Designing a minibinder for a SWIM-type domain-containing protein

A phenylalanine stands out from a strand of this target, a SWIM-type domain-containing protein, offering an aromatic ring amid a crowd of acidic side chains. We approach it with a 63-residue minibinder. All structures and binding effects here are model predictions, not experimental findings.

Target sequence: MYAYLLHDITKWIPKYIMDKGYEYYEEGNVEDVEIQDKKIFAFVTGNAGDYEVIIDLEDFTESSCECPYENYCKHMAAVVYDIQGAGESTVKEKLKDLDKEELLTVLNRLLQSSKNIQIVEKMLKKGKL

Starting binder: NLPPRRNYQYPDDYYRAAGGDPDTVAALAALRGIRRTLTGEARAANYERIQELDRQLREQLAQ

Structure prediction before any mutation:
Amino acid sequence: MYAYLLHDITKWIPKYIMDKGYEYYEEGNVEDVEIQDKKIFAFVTGNAGDYEVIIDLEDFTESSCECPYENYCKHMAAVVYDIQGAGESTVKEKLKDLDKEELLTVLNRLLQSSKNIQIVEKMLKKGKL
Amino acid sequence: NLPPRRNYQYPDDYYRAAGGDPDTVAALAALRGIRRTLTGEARAANYERIQELDRQLREQLAQ
Repeated sequence: MYAYLLHDITKWIPKYIMDKGYEYYEEGNVEDVEIQDKKIFAFVTGNAGDYEVIIDLEDFTESSCECPYENYCKHMAAVVYDIQGAGESTVKEKLKDLDKEELLTVLNRLLQSSKNIQIVEKMLKKGKL
Repeated sequence: NLPPRRNYQYPDDYYRAAGGDPDTVAALAALRGIRRTLTGEARAANYERIQELDRQLREQLAQ
């Protein structure tokens, strides 16, 4: 749903800041996420305070955070990771509505990747099914 | 000499120290103070007003 946001924001935010944002997201510091008028509104709890972040879905360069950092920050990255996780949850819910034949179709498309084949082979060998 | 923006925890603190119009700074602080109480269209409208006041303060201080 919003997978393109992670691609777009890496053009503006270096990896070490992205990694810090992932940690904030993973630790549950992103709160009160809403999407309104082509913008994501969120709060991110920082060490020094509670900061509102706005991500502009039409032009990331217009996005903002209240924190003292004078560039695109880890709080913005955290919000983008958070909305990405919500999109991933939606996919899981849609998969639950599929019957066996439909699920096998999805699986067979994924298995066109050798990496995915290796993963599945390991799962089958260990009997984790 | 005024410390740089990064030394202030929030934009309101910086604008106040920089000599921004007191009424505009107070309005900005009030709008930020209620943000967590708002949802939906009211939240978005509050943000648009915050952006407008922020622009006014930046414009004032650039003179």

At the start, the binder's Arg35 and Arg36 lie against that ring, target Phe43, and pair with nearby acids. Binder Arg43 and Tyr47 cover target Phe41, while the binder's opening loop hydrogen-bonds to the target's backbone. Every substitution is made in the binder, and each mutant is compared with the reference, the best design so far.

Does p.Gln9Pro make this a better binder? Result: no, it is predicted to be no different. This loop glutamine hydrogen-bonds to the backbone of target Ala48 and rests against target Ala48 and Tyr51. Proline cannot donate that bond and only grazes the surface, at no evident cost.

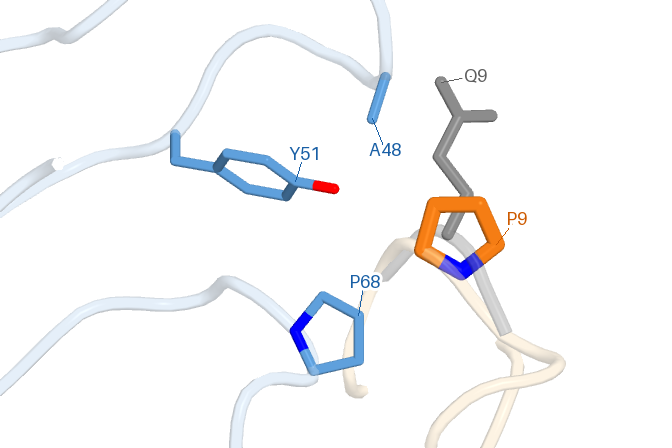
Close-up of p.Gln9Pro, the old binder overlaid on the new pose, with the old side chain gray, the new orange, and target Ala48, Tyr51 and Pro68 blue. The close-ups each come from a single predicted structure, whose polar contacts are dashed; the text follows the consensus of the predictions, so the two can differ.

What would you expect from p.Arg35Leu, in helix 2? Result: expect roughly unchanged binding. Leucine gives up arginine's salt bridges to target Glu52 and Glu66 but still leans on target Phe43 and Glu52, suggesting that those bridges are dispensable here.

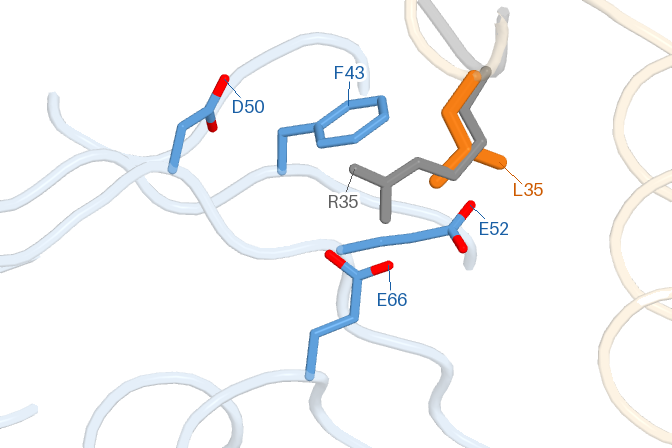
The p.Arg35Leu substitution beside target Phe43, Asp50, Glu52 and Glu66.

If the p.Arg36Trp mutant were built, would it beat the reference? Result: probably not; they are predicted to be even. This helix 2 arginine forms salt bridges with target Glu31, Asp32 and Asp50. Tryptophan loses them and lays its broad ring against target Phe43 and Asp50, which may compensate.

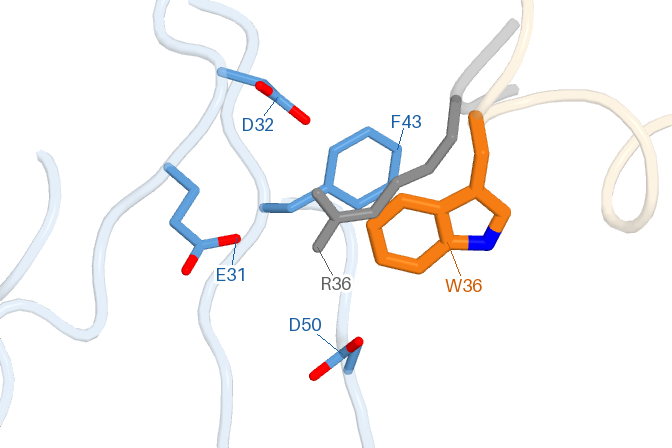
The p.Arg36Trp substitution beside target Glu31, Asp32, Phe43 and Asp50.

Is binding worse or better with p.Arg36His? Result: neither; predicted binding is unchanged. Histidine replaces the same salt bridges with a hydrogen bond to target Asp50. Like arginine and tryptophan it touches target Phe43, so that contact may matter more than charge.

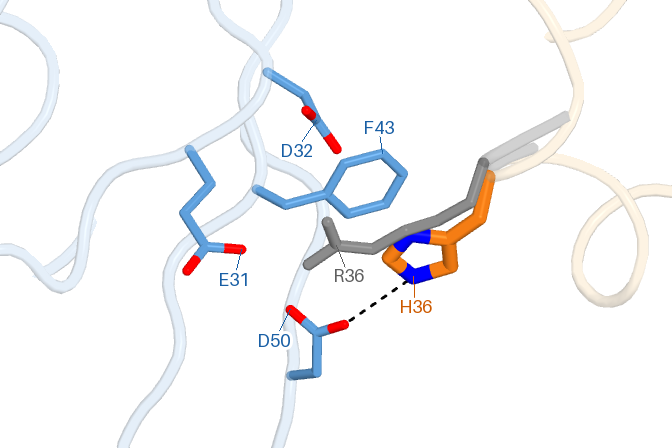
The p.Arg36His substitution with target Glu31, Asp32, Phe43 and Asp50.

Is the mutant combining p.Pro4Asp and p.Glu48Arg a stronger binder? Result: yes, it is predicted to be stronger, and it becomes the reference. Neither original residue has a steady target contact. Arg48, in helix 3, now forms a salt bridge with target Asp37, while Asp4, in the opening loop, sits near the like charge of target Glu70. The bridge is the more appealing explanation, but neither substitution is tested alone. Both carry forward.

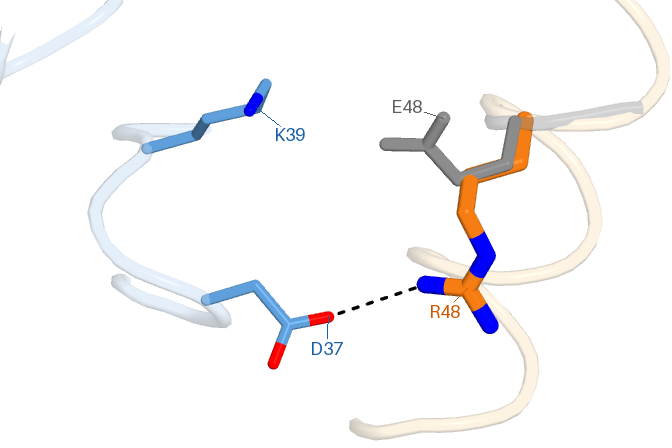
The p.Glu48Arg substitution with target Asp37 and Lys39.

Does p.Gln9Pro improve this new reference? Result: no, it makes a worse binder in the prediction. The hydrogen bond to target Ala48 goes again, although proline touches that residue and its backbone bonds to target Tyr51. Elsewhere, target Glu52 switches its salt bridge from binder Arg43 to Arg35. The contacts do not clearly explain why a previously neutral substitution now hurts.

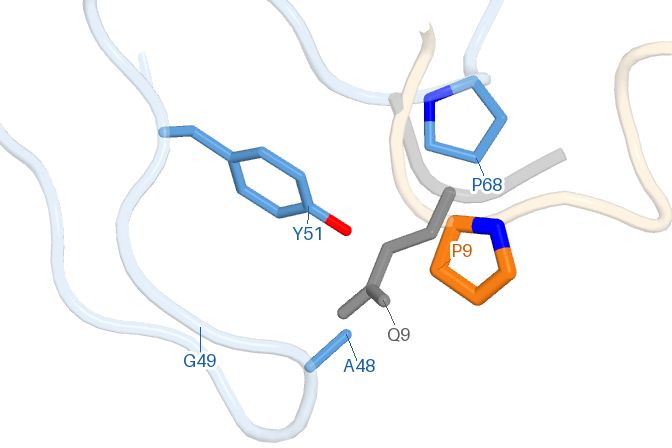
The p.Gln9Pro substitution near target Ala48, Gly49, Tyr51 and Pro68.

What would you expect from p.Tyr10Leu together with p.Gly40Glu, both in loops? Result: expect much weaker binding. Leucine stays against target Tyr51 but lacks tyrosine's hydrogen bond to the backbone of target Asp50. Glycine's backbone bond to target Glu34 also disappears, and the new glutamate presses a negative charge against that acid. Either change, or both, could be responsible.

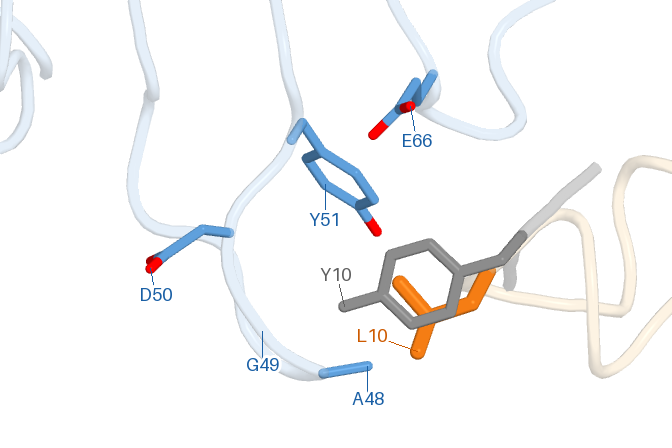
The p.Tyr10Leu substitution near target Ala48, Gly49, Asp50, Tyr51 and Glu66.

Would a p.Ile50Lys mutant beat the reference? Result: most likely, yes, according to the prediction. Isoleucine, in helix 3, has no steady target contact, whereas the long, positive lysine reaches target Glu52, taking over a salt bridge from binder Arg43. Binder Tyr10 also gains contact with target Glu66. Giving an idle position a complementary charge plausibly explains the gain, and Lys50 joins the reference.

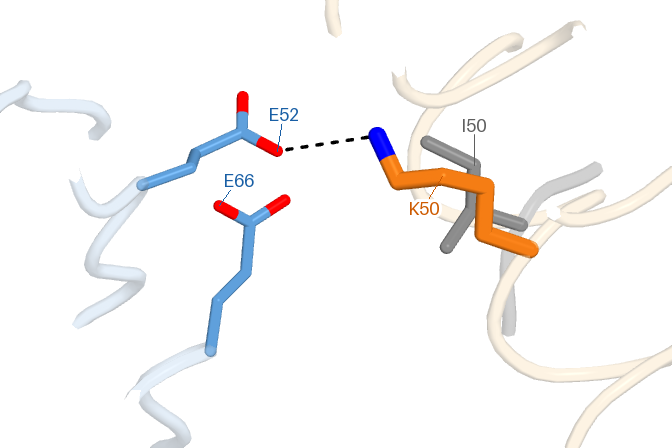
The p.Ile50Lys substitution with target Glu52 and Glu66.

Is binding worse or better with p.Arg35Met? Result: worse, as modelled. In this reference, Arg35 pairs with target Glu66 and hydrogen-bonds to the backbone of target Asp50. Methionine keeps only the contact with target Phe43 and Glu52. Blaming the lost polar bonds is tempting, but leucine's tolerance in the starting design calls for caution.

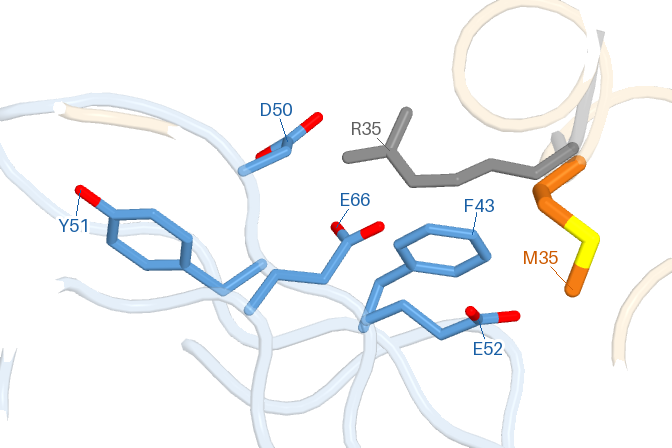
The p.Arg35Met substitution among target Phe43, Asp50, Tyr51, Glu52 and Glu66.

Is the p.Gln9Arg mutant a stronger binder? Result: no, it is predicted to bind about as well. Arginine reproduces glutamine's bond to the backbone of target Ala48 and its contact with target Tyr51. The added charge finds no acidic partner.

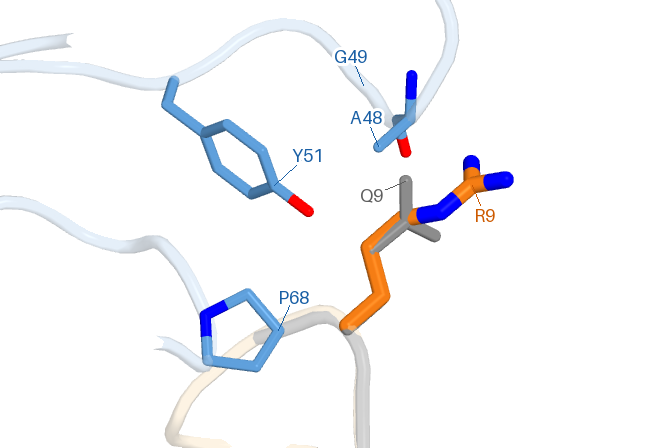
The p.Gln9Arg substitution near target Ala48, Gly49, Tyr51 and Pro68.

Does p.Tyr47Val, in helix 3, make a better binder? Result: no, computed binding is no different. Valine loses tyrosine's contact with target Lys39 and its hydrogen bond to target Ser64, yet still meets target Phe41 and Ile54. A small hydrophobic side chain seems sufficient for this patch.

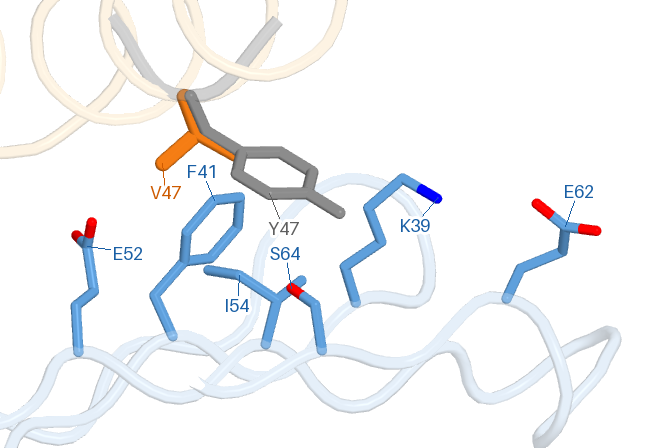
The p.Tyr47Val substitution with target residues including Lys39, Phe41, Ile54 and Ser64.

What would you expect if p.Arg35Lys and p.Arg43Ala were applied together? Result: weaker binding is expected. Lysine preserves the links to target Phe43, Asp50 and Glu66, though not Glu52. Alanine, in helix 3, loses arginine's salt bridge to target Glu34, its bond to the backbone of target Asp32 and most of its packing. The larger loss is at position 43, but the pair cannot settle the cause.

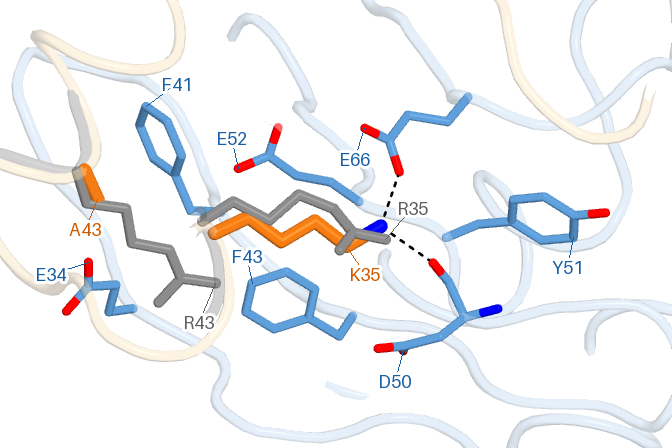
The p.Arg35Lys and p.Arg43Ala substitutions with target residues including Glu34, Phe41, Phe43, Asp50 and Glu66.

Would a mutant with p.Arg35Ser and p.Asp54Lys beat the reference? Result: probably not; they are modelled as even. Serine retains only the contact with target Phe43, and binder position 54, in helix 3, has no steady partner before or after. Binder Lys50 gains a salt bridge to target Glu66, but it does so in the methionine mutant too, so that cannot explain their different outcomes.

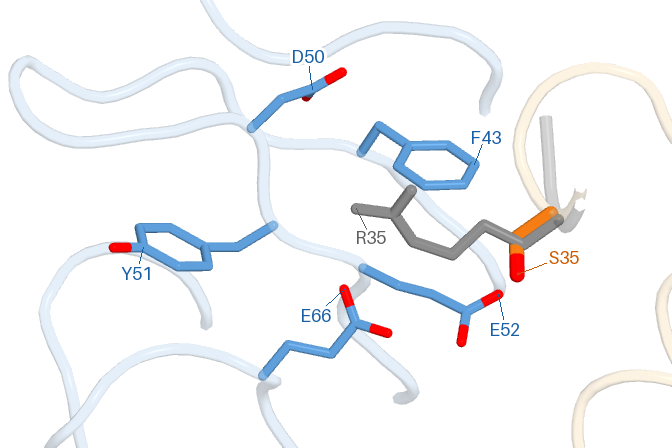
The p.Arg35Ser substitution among target Phe43, Asp50, Tyr51, Glu52 and Glu66.

Is binding worse or better with p.Arg35His? Result: neither; the prediction is unchanged. Histidine rests against target Phe43 and Glu52 and loses the bonds to target Asp50 and Glu66, just as methionine does. Those bonds therefore appear optional, and the contacts leave methionine's penalty unexplained.

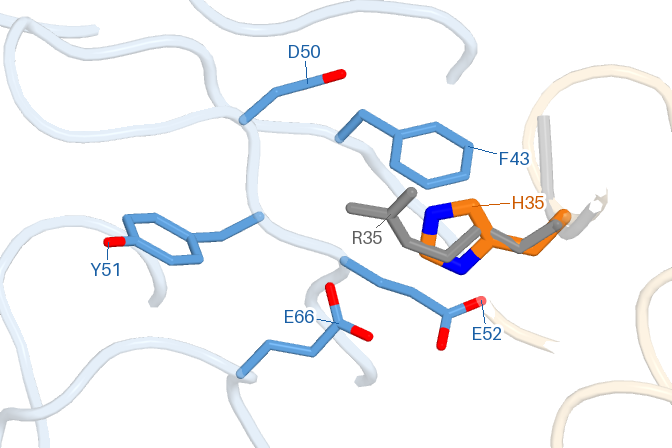
The p.Arg35His substitution among target Phe43, Asp50, Tyr51, Glu52 and Glu66.

Is the mutant carrying p.Arg32Lys and p.Arg43Ile a stronger binder? Result: no, it is predicted to be far weaker. Lysine, in helix 2, keeps arginine's contact with target Glu66 and adds a salt bridge. Isoleucine still touches target Glu34 and Phe41 but cannot make arginine's polar bonds to target Asp32 and Glu34. Binder Arg5 and Arg35 also lose bonds to the target's backbone. Suspicion again falls on replacing Arg43, although that change is not isolated.

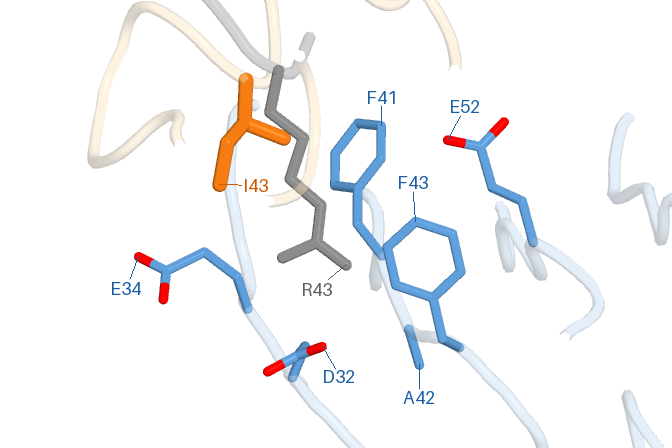
The p.Arg43Ile substitution with target residues including Asp32, Glu34, Phe41 and Phe43.

Does p.Tyr8Trp make a better binder? Result: no, it is no different in the model. Either ring at this loop position merely brushes target Pro68, so the extra bulk adds no contact.

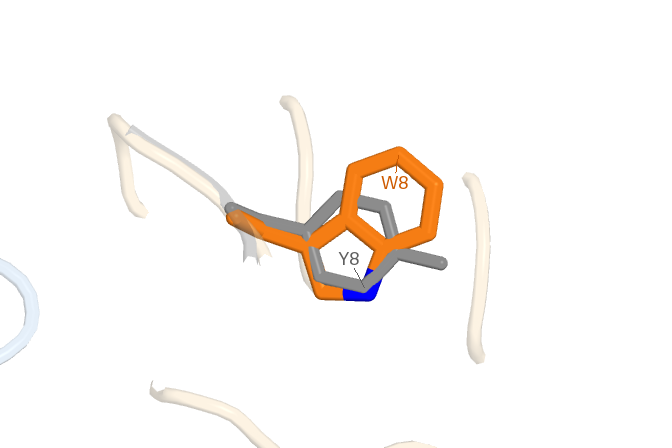
The p.Tyr8Trp substitution, with no target residue close enough to draw.

What would you expect from p.Glu41Asn, in helix 3? Result: expect about the same binding. Glutamate only skims target Gln36, whereas asparagine hydrogen-bonds to it. A bond at the edge of an interface may gain little over bonding to water.

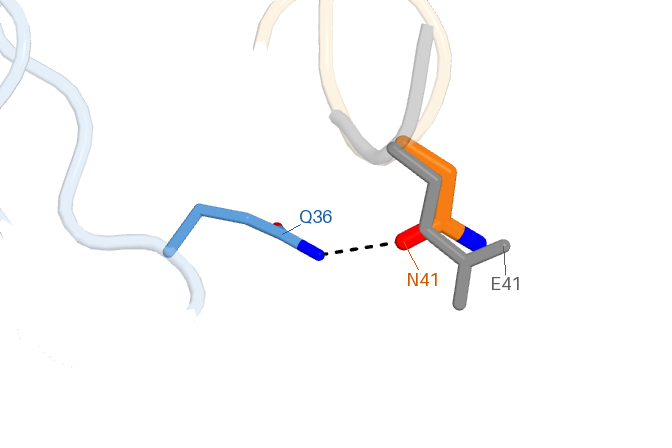
The p.Glu41Asn substitution beside target Gln36.

The best design overall carries p.Pro4Asp, p.Glu48Arg and p.Ile50Lys. It is predicted to bind far better than the start, with a confidently modelled interface.

Final binder: NLPDRRNYQYPDDYYRAAGGDPDTVAALAALRGIRRTLTGEARAANYRRKQELDRQLREQLAQ

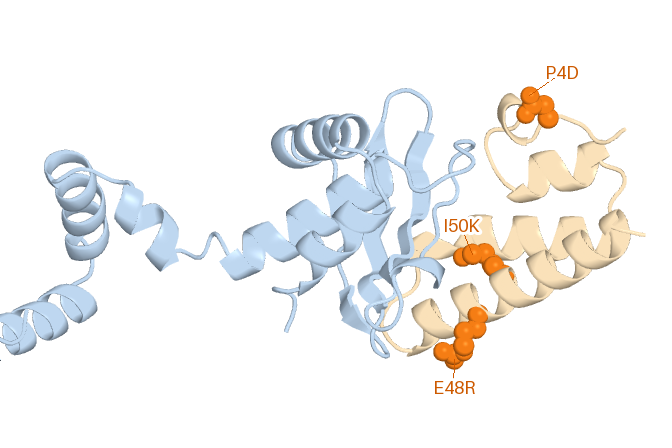
The whole final complex, with the target pale blue, the binder pale orange and the side chains that differ from the start as orange spheres.

So what does this target want? The predictions favor positive side chains on helix 3 that reach particular acids: Lys50 for target Glu52, and Arg48, introduced together with Asp4, for target Asp37. Positive charge without a partner, as at binder positions 9 and 54, shows no benefit.

They also favor keeping binder Arg43 against target Asp32, Glu34 and the phenylalanines, Gly40 beside target Glu34, and Tyr10 bonded to the target's backbone, although all this evidence comes from paired substitutions. Binder position 9 suits a hydrogen-bond donor, glutamine or arginine, and position 47 accepts tyrosine or valine against target Phe41 and Ile54. Binder positions 35 and 36 tolerate varied side chains, all touching target Phe43. The choices to avoid in the binder, by these predictions, are proline at 9, methionine at 35, leucine at 10 combined with glutamate at 40, and probably a nonpolar replacement for Arg43.